Mutating a minibinder against an ABM domain-containing protein

The starting design was a helical minibinder of 92 residues, set against an ABM domain-containing protein from Acidimicrobiales.

Target sequence: MDVSTIAIATFRCSPEGRSALTDFLSGEEGLSVTRAYEGAIRIETLLSNDSDDVILYEEWESVEHHQAYLGWRVETGLADFMSSNGIEFEISYHELSSI

Starting design: NNLSSLSEKEKPVLKKFAKKIITLAATSPSSAASEIQRLALEFYKDLNDDLNREEALKQIKELYEKVKDDPELKKKFDEYLEEMKKELEKLQ

On binder helix 1, K19 and T23 lay against the target's helical surface from L70 to A79, while A26 and T27 met the strand carrying F89, I91 and Y93. On helix 2, Q37 and R38 reached the same strand, and L41 and Y44 rested on target A79, D80 and M82. Structures and outcomes here were all computed, not measured, with each effect inferred by comparing predicted interfaces. Each design was compared with the baseline, the best design up to that point.

R38I replaced a helix 2 arginine that formed a salt bridge with target E88. The design ranked worse. Isoleucine still touched E88 but could not pair with its charge, which probably explained the loss.

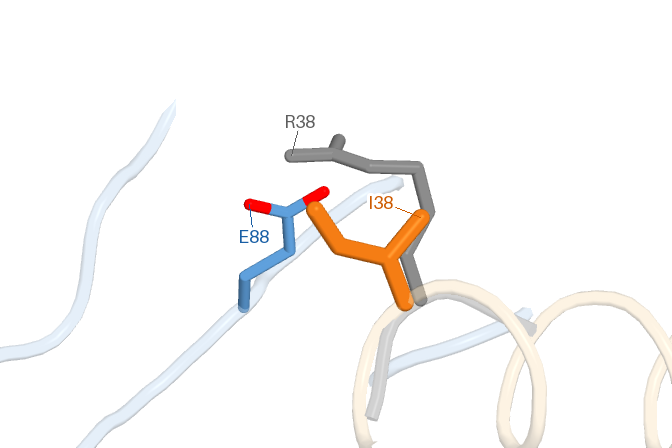
R38I beside target E88, with the old side chain gray, the new one orange and target residues blue, as in all close-ups. Only one of the repeated predictions is pictured each time, with dashes for its possible hydrogen bonds; a bond that most other predictions lack is treated as absent in the text.

L41K changed the helix 2 leucine that packed against target M82. Predicted binding was far weaker, and the binder could not be placed reliably. Burying a charge against methionine was a likely cost.

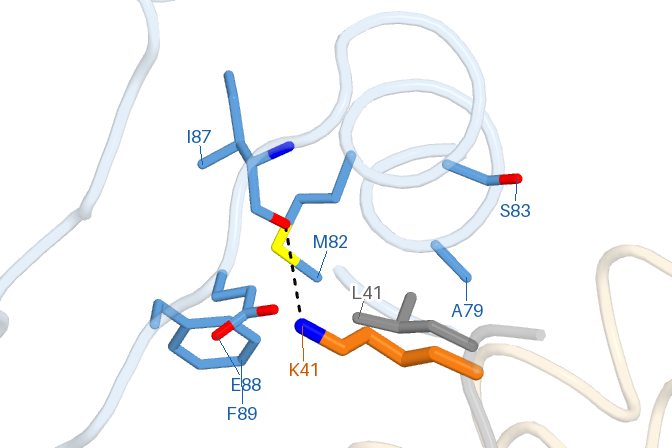
L41K with target A79, M82, S83 and I87 to F89.

L41F put an aromatic ring in place of that same leucine against M82. Predicted binding was essentially unchanged. Phenylalanine kept M82 and reached S83, while binder T23 gained target G71 and binder T27 traded I91 for Q67. The site seemed to accept a larger nonpolar group without rewarding it.

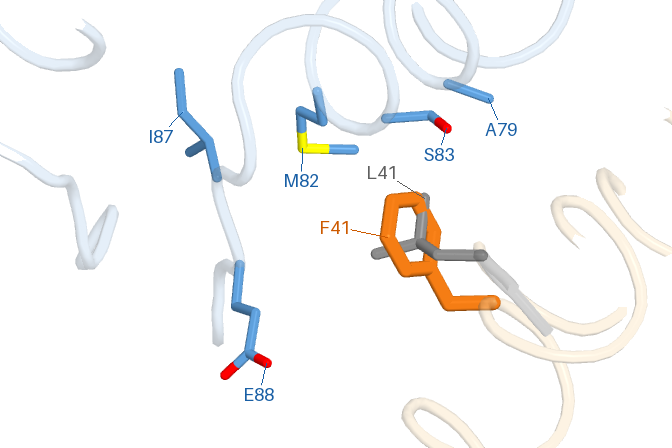
L41F with target A79, M82, S83, I87 and E88.

N48L altered a helix 2 asparagine that only grazed target D80. It ranked about level with the baseline. Leucine merely brushed D80 and S83, apparently burying too little surface to matter.

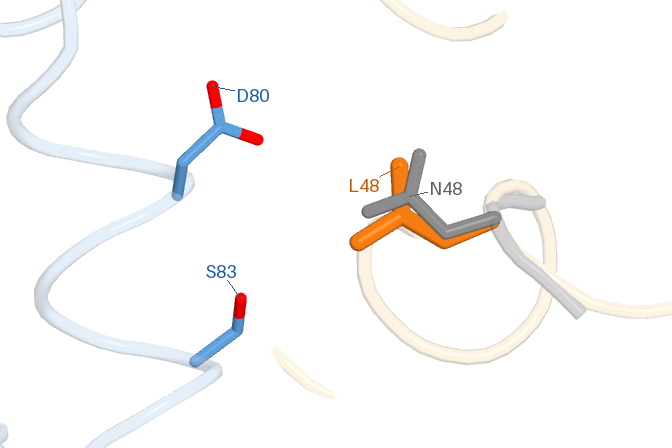
N48L near target D80 and S83.

K45Y replaced a helix 2 lysine in faint contact with target S83. The calculation strongly disfavored it and gave no dependable pose. The old contact did not explain so large an effect, though a rigid ring may have crowded the target helix.

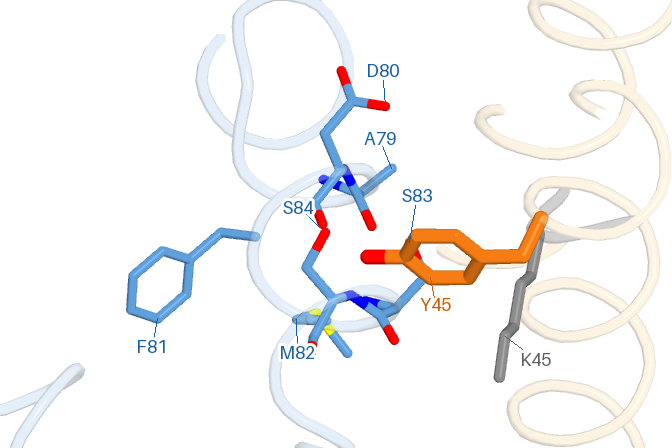
K45Y overlaid on the baseline pose, with target A79 to S84.

K19A shortened a helix 1 lysine that lay across target V74, E75 and A79 and hydrogen-bonded to the E75 backbone. Predicted binding improved, and this became the baseline. Alanine kept V74 and E75 but gave up the rest. A small, helix-favoring residue may have fitted here more easily than a long, charged one.

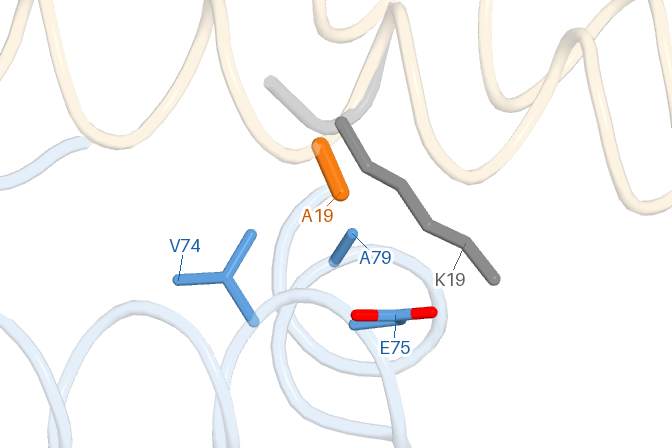
K19A against target V74, E75 and A79.

I22L changed the branching of a helix 1 side chain resting on target V74. This design ranked worse, although leucine kept V74 and both it and binder L41 gained A79. The contacts did not account for the drop.

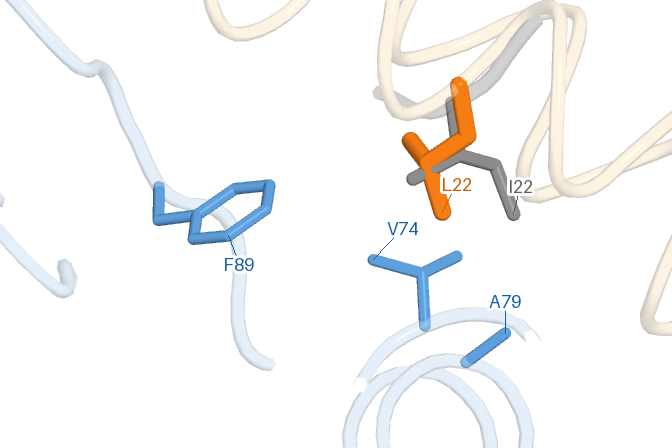
I22L with target V74, A79 and F89.

T27I replaced the helix 1 threonine lying on target strand residues I91 and Y93. The mutation was expected to enhance affinity and was carried forward alongside K19A. Isoleucine held the same partners, and binder L41 picked up S83. Exchanging a hydroxyl for hydrocarbon while keeping the beta branch plausibly suited this hydrophobic patch.

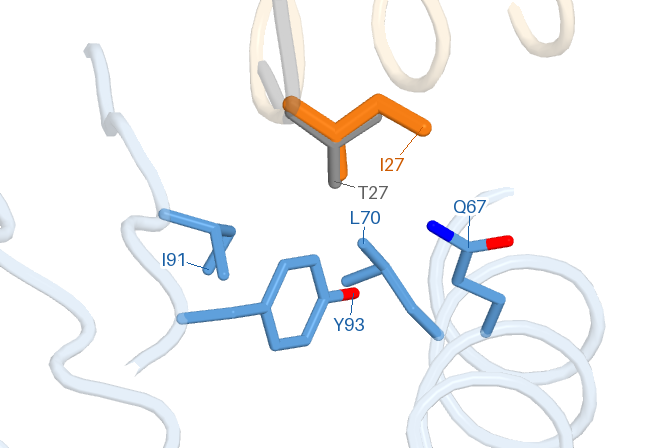
T27I with target Q67, L70, I91 and Y93.

L41Y changed the leucine that now touched target M82, S83 and E88. Predicted binding was sharply reduced. Tyrosine added A79 and F89, and binder I22 reached F89, but binder A19 lost V74. Since phenylalanine had been tolerated on an earlier baseline, a buried hydroxyl was a likelier problem than the ring.

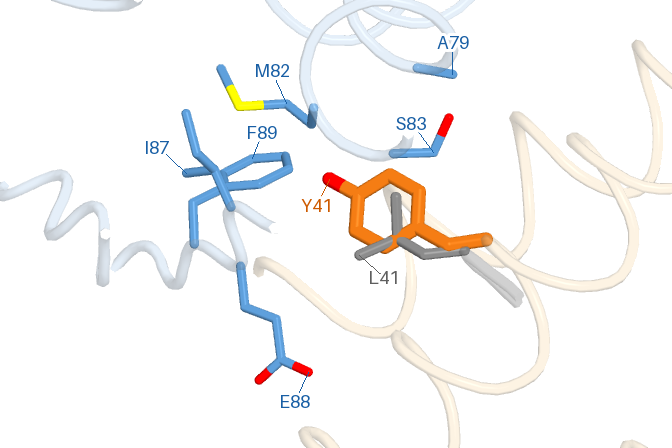
L41Y with target A79, M82, S83 and I87 to F89.

L41N offered a small polar amide where leucine met M82, S83 and E88. It ranked far worse, with no trustworthy placement of the binder. Together with lysine and tyrosine, this suggested that the site resisted polar groups across a range of sizes.

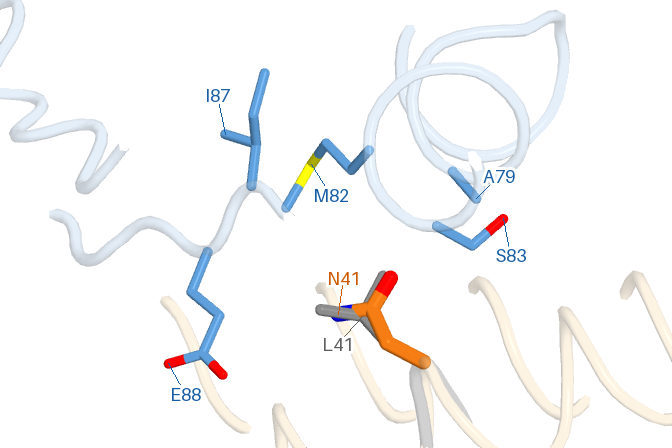
L41N overlaid on the baseline pose, with target A79, M82, S83, I87 and E88.

N48H replaced the asparagine that, in this baseline, hydrogen-bonded to target D80. The calculation disfavored the change. Histidine made no lasting target contact, and a salt bridge from binder K20 to E75 also disappeared. Losing these polar links may have mattered, whereas leucine had been tried when N48 scarcely reached D80.

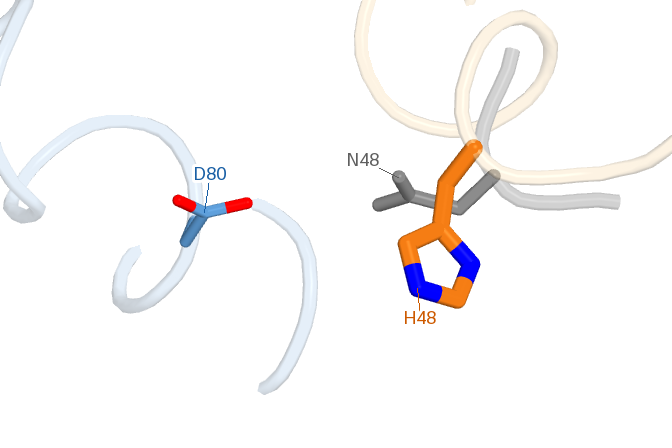
N48H near target D80.

F43Y added a hydroxyl to a helix 2 residue with no persistent target contact. The ranking hardly moved. Tyrosine likewise stayed clear of the target.

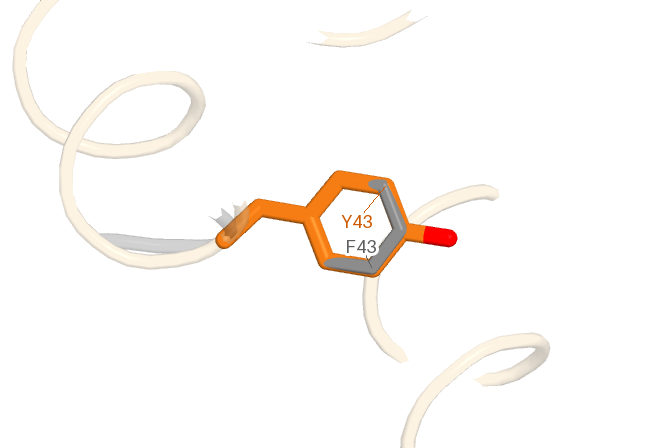
F43Y, with no target residue close enough to draw.

I27M put a flexible, unbranched chain in place of the isoleucine on target I91 and Y93. Predicted binding was weaker. Methionine kept both and extended to Q67, so the extra reach apparently offered no advantage over isoleucine's compact shape.

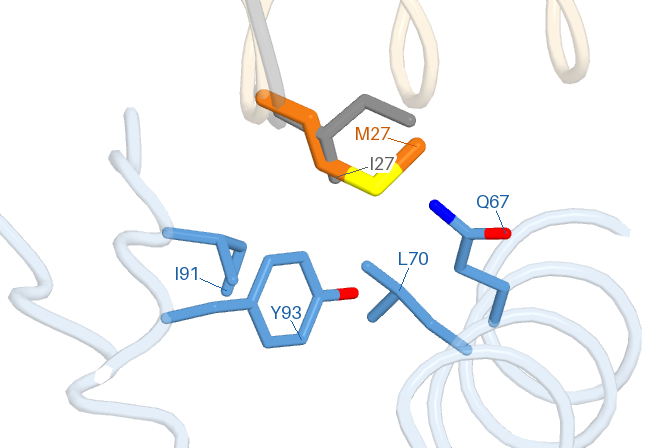
I27M with target Q67, L70, I91 and Y93.

Y44N swapped a helix 2 ring that packed on target A79 and D80 for a short amide. The calculation favored it, and it joined K19A and T27I in the baseline. Asparagine stayed against A79 and hydrogen-bonded to its backbone, as well as to D80 and S83. Binder K15 gained a salt bridge with D80, and binder L41 exchanged its packing on S83 for a backbone hydrogen bond. The shorter residue probably let these polar groups meet more closely.

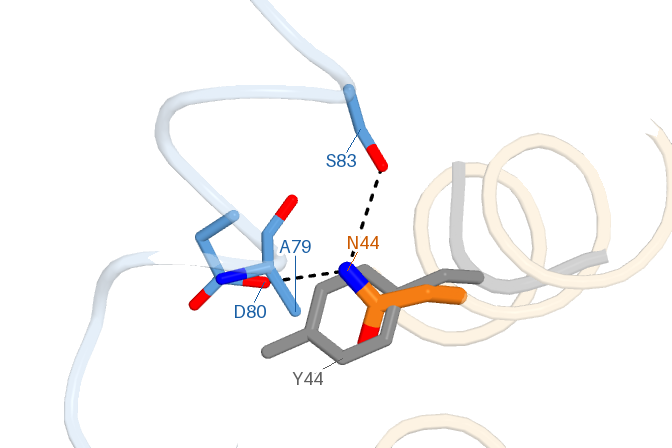
Y44N with target A79, D80 and S83.

I27M was tried again on this baseline, where the isoleucine packed only on target I91. This time predicted binding was about unchanged. Methionine touched Q67 and Y93 instead, and binder S34 gained a hydrogen bond to E88, while the K20 bridge to E75 and the I22 contact with V74 were lost. These shifts may have offset one another.

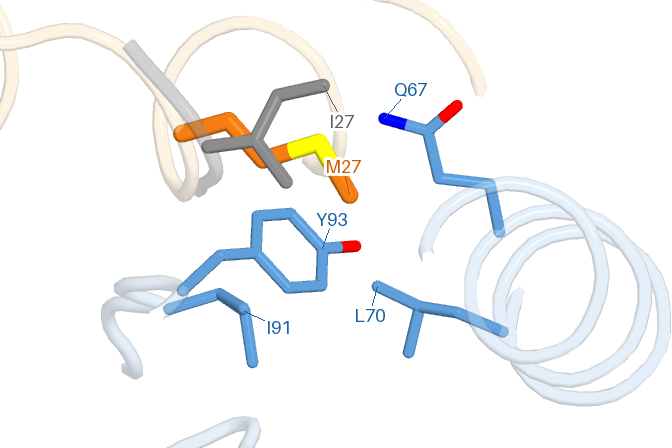
I27M in the N44 background, with target Q67, L70, I91 and Y93.

K45R exchanged the lysine, now packed against target S83, for another long, positive residue. The two designs ranked about equally. Arginine only skimmed S83, and its flexibility may have spared it the crowding suspected for tyrosine.

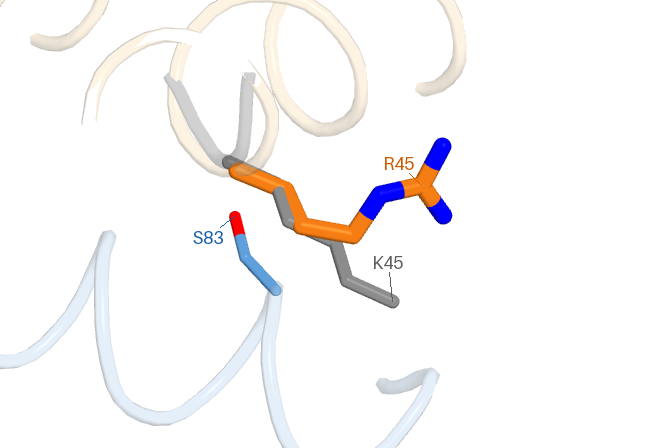
K45R near target S83.

L81A trimmed a leucine in binder helix 4 that had no regular contact with the target. Predicted binding stayed much the same, consistent with alanine also lying outside the interface.

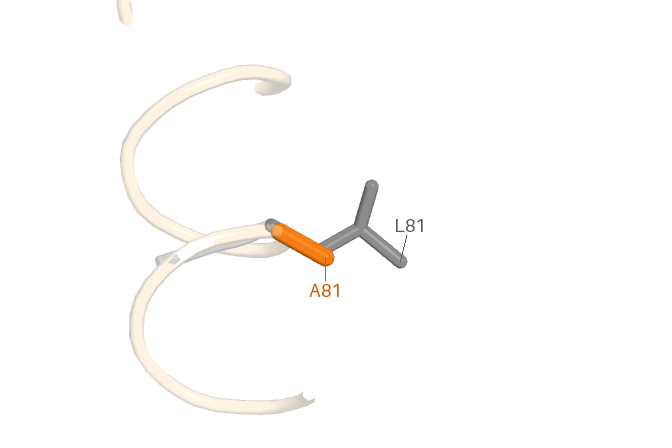
L81A, with no target residue within drawing range.

Q37K replaced a helix 2 glutamine that packed on target E88 and F89 and hydrogen-bonded to the F89 backbone. The mutation was expected to reduce affinity greatly. Lysine kept both interactions with F89 but lost E88. Binder L41 also lost E88 and binder N44 lost its bond to S83, although I22 gained F89 and I27 gained Q67. A charge may have suited the strand edge poorly, since an amide can both donate and accept hydrogen bonds.

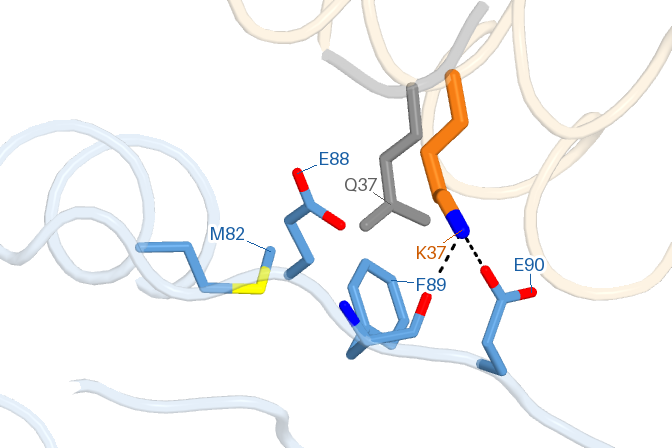
Q37K with target M82, E88, F89 and E90.

The best design overall carried K19A, T27I and Y44N. It ranked far better than the start, and its interface was predicted with confidence.

Final design: NNLSSLSEKEKPVLKKFAAKIITLAAISPSSAASEIQRLALEFNKDLNDDLNREEALKQIKELYEKVKDDPELKKKFDEYLEEMKKELEKLQ

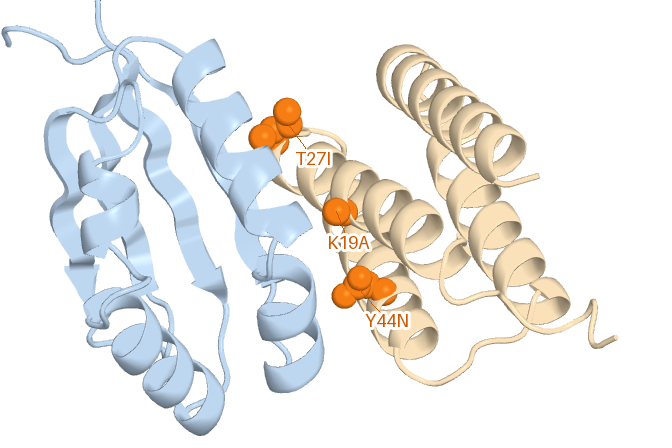
The whole final complex, with the target pale blue, the binder pale orange and side chains that differ from the start as orange spheres.

The predictions favored a binder that spanned the target's helical surface and neighboring strand. Along the strand, they preferred a branched hydrophobe at binder position 27 against target I91, neutral glutamine at 37 bonding to the F89 backbone, and arginine at 38, which had initially paired with E88. Binder A26 also made a backbone hydrogen bond with I91, though it was never varied. Near target V74, alanine was favored at 19 and isoleucine at 22. Position 41 needed a nonpolar side chain, leucine or phenylalanine, against M82. The polar patch at target D80 and S83 suited asparagine at 44, supported by binder N48 and K15, with flexible lysine or arginine at 45.

The changes most to avoid, by these calculations, were polar or charged groups at 41, tyrosine at 45 and lysine at 37. Isoleucine at 38, leucine at 22 and histidine at 48 carried smaller penalties, and methionine at 27 was neutral at best. Touching more of the target did not by itself improve predicted binding.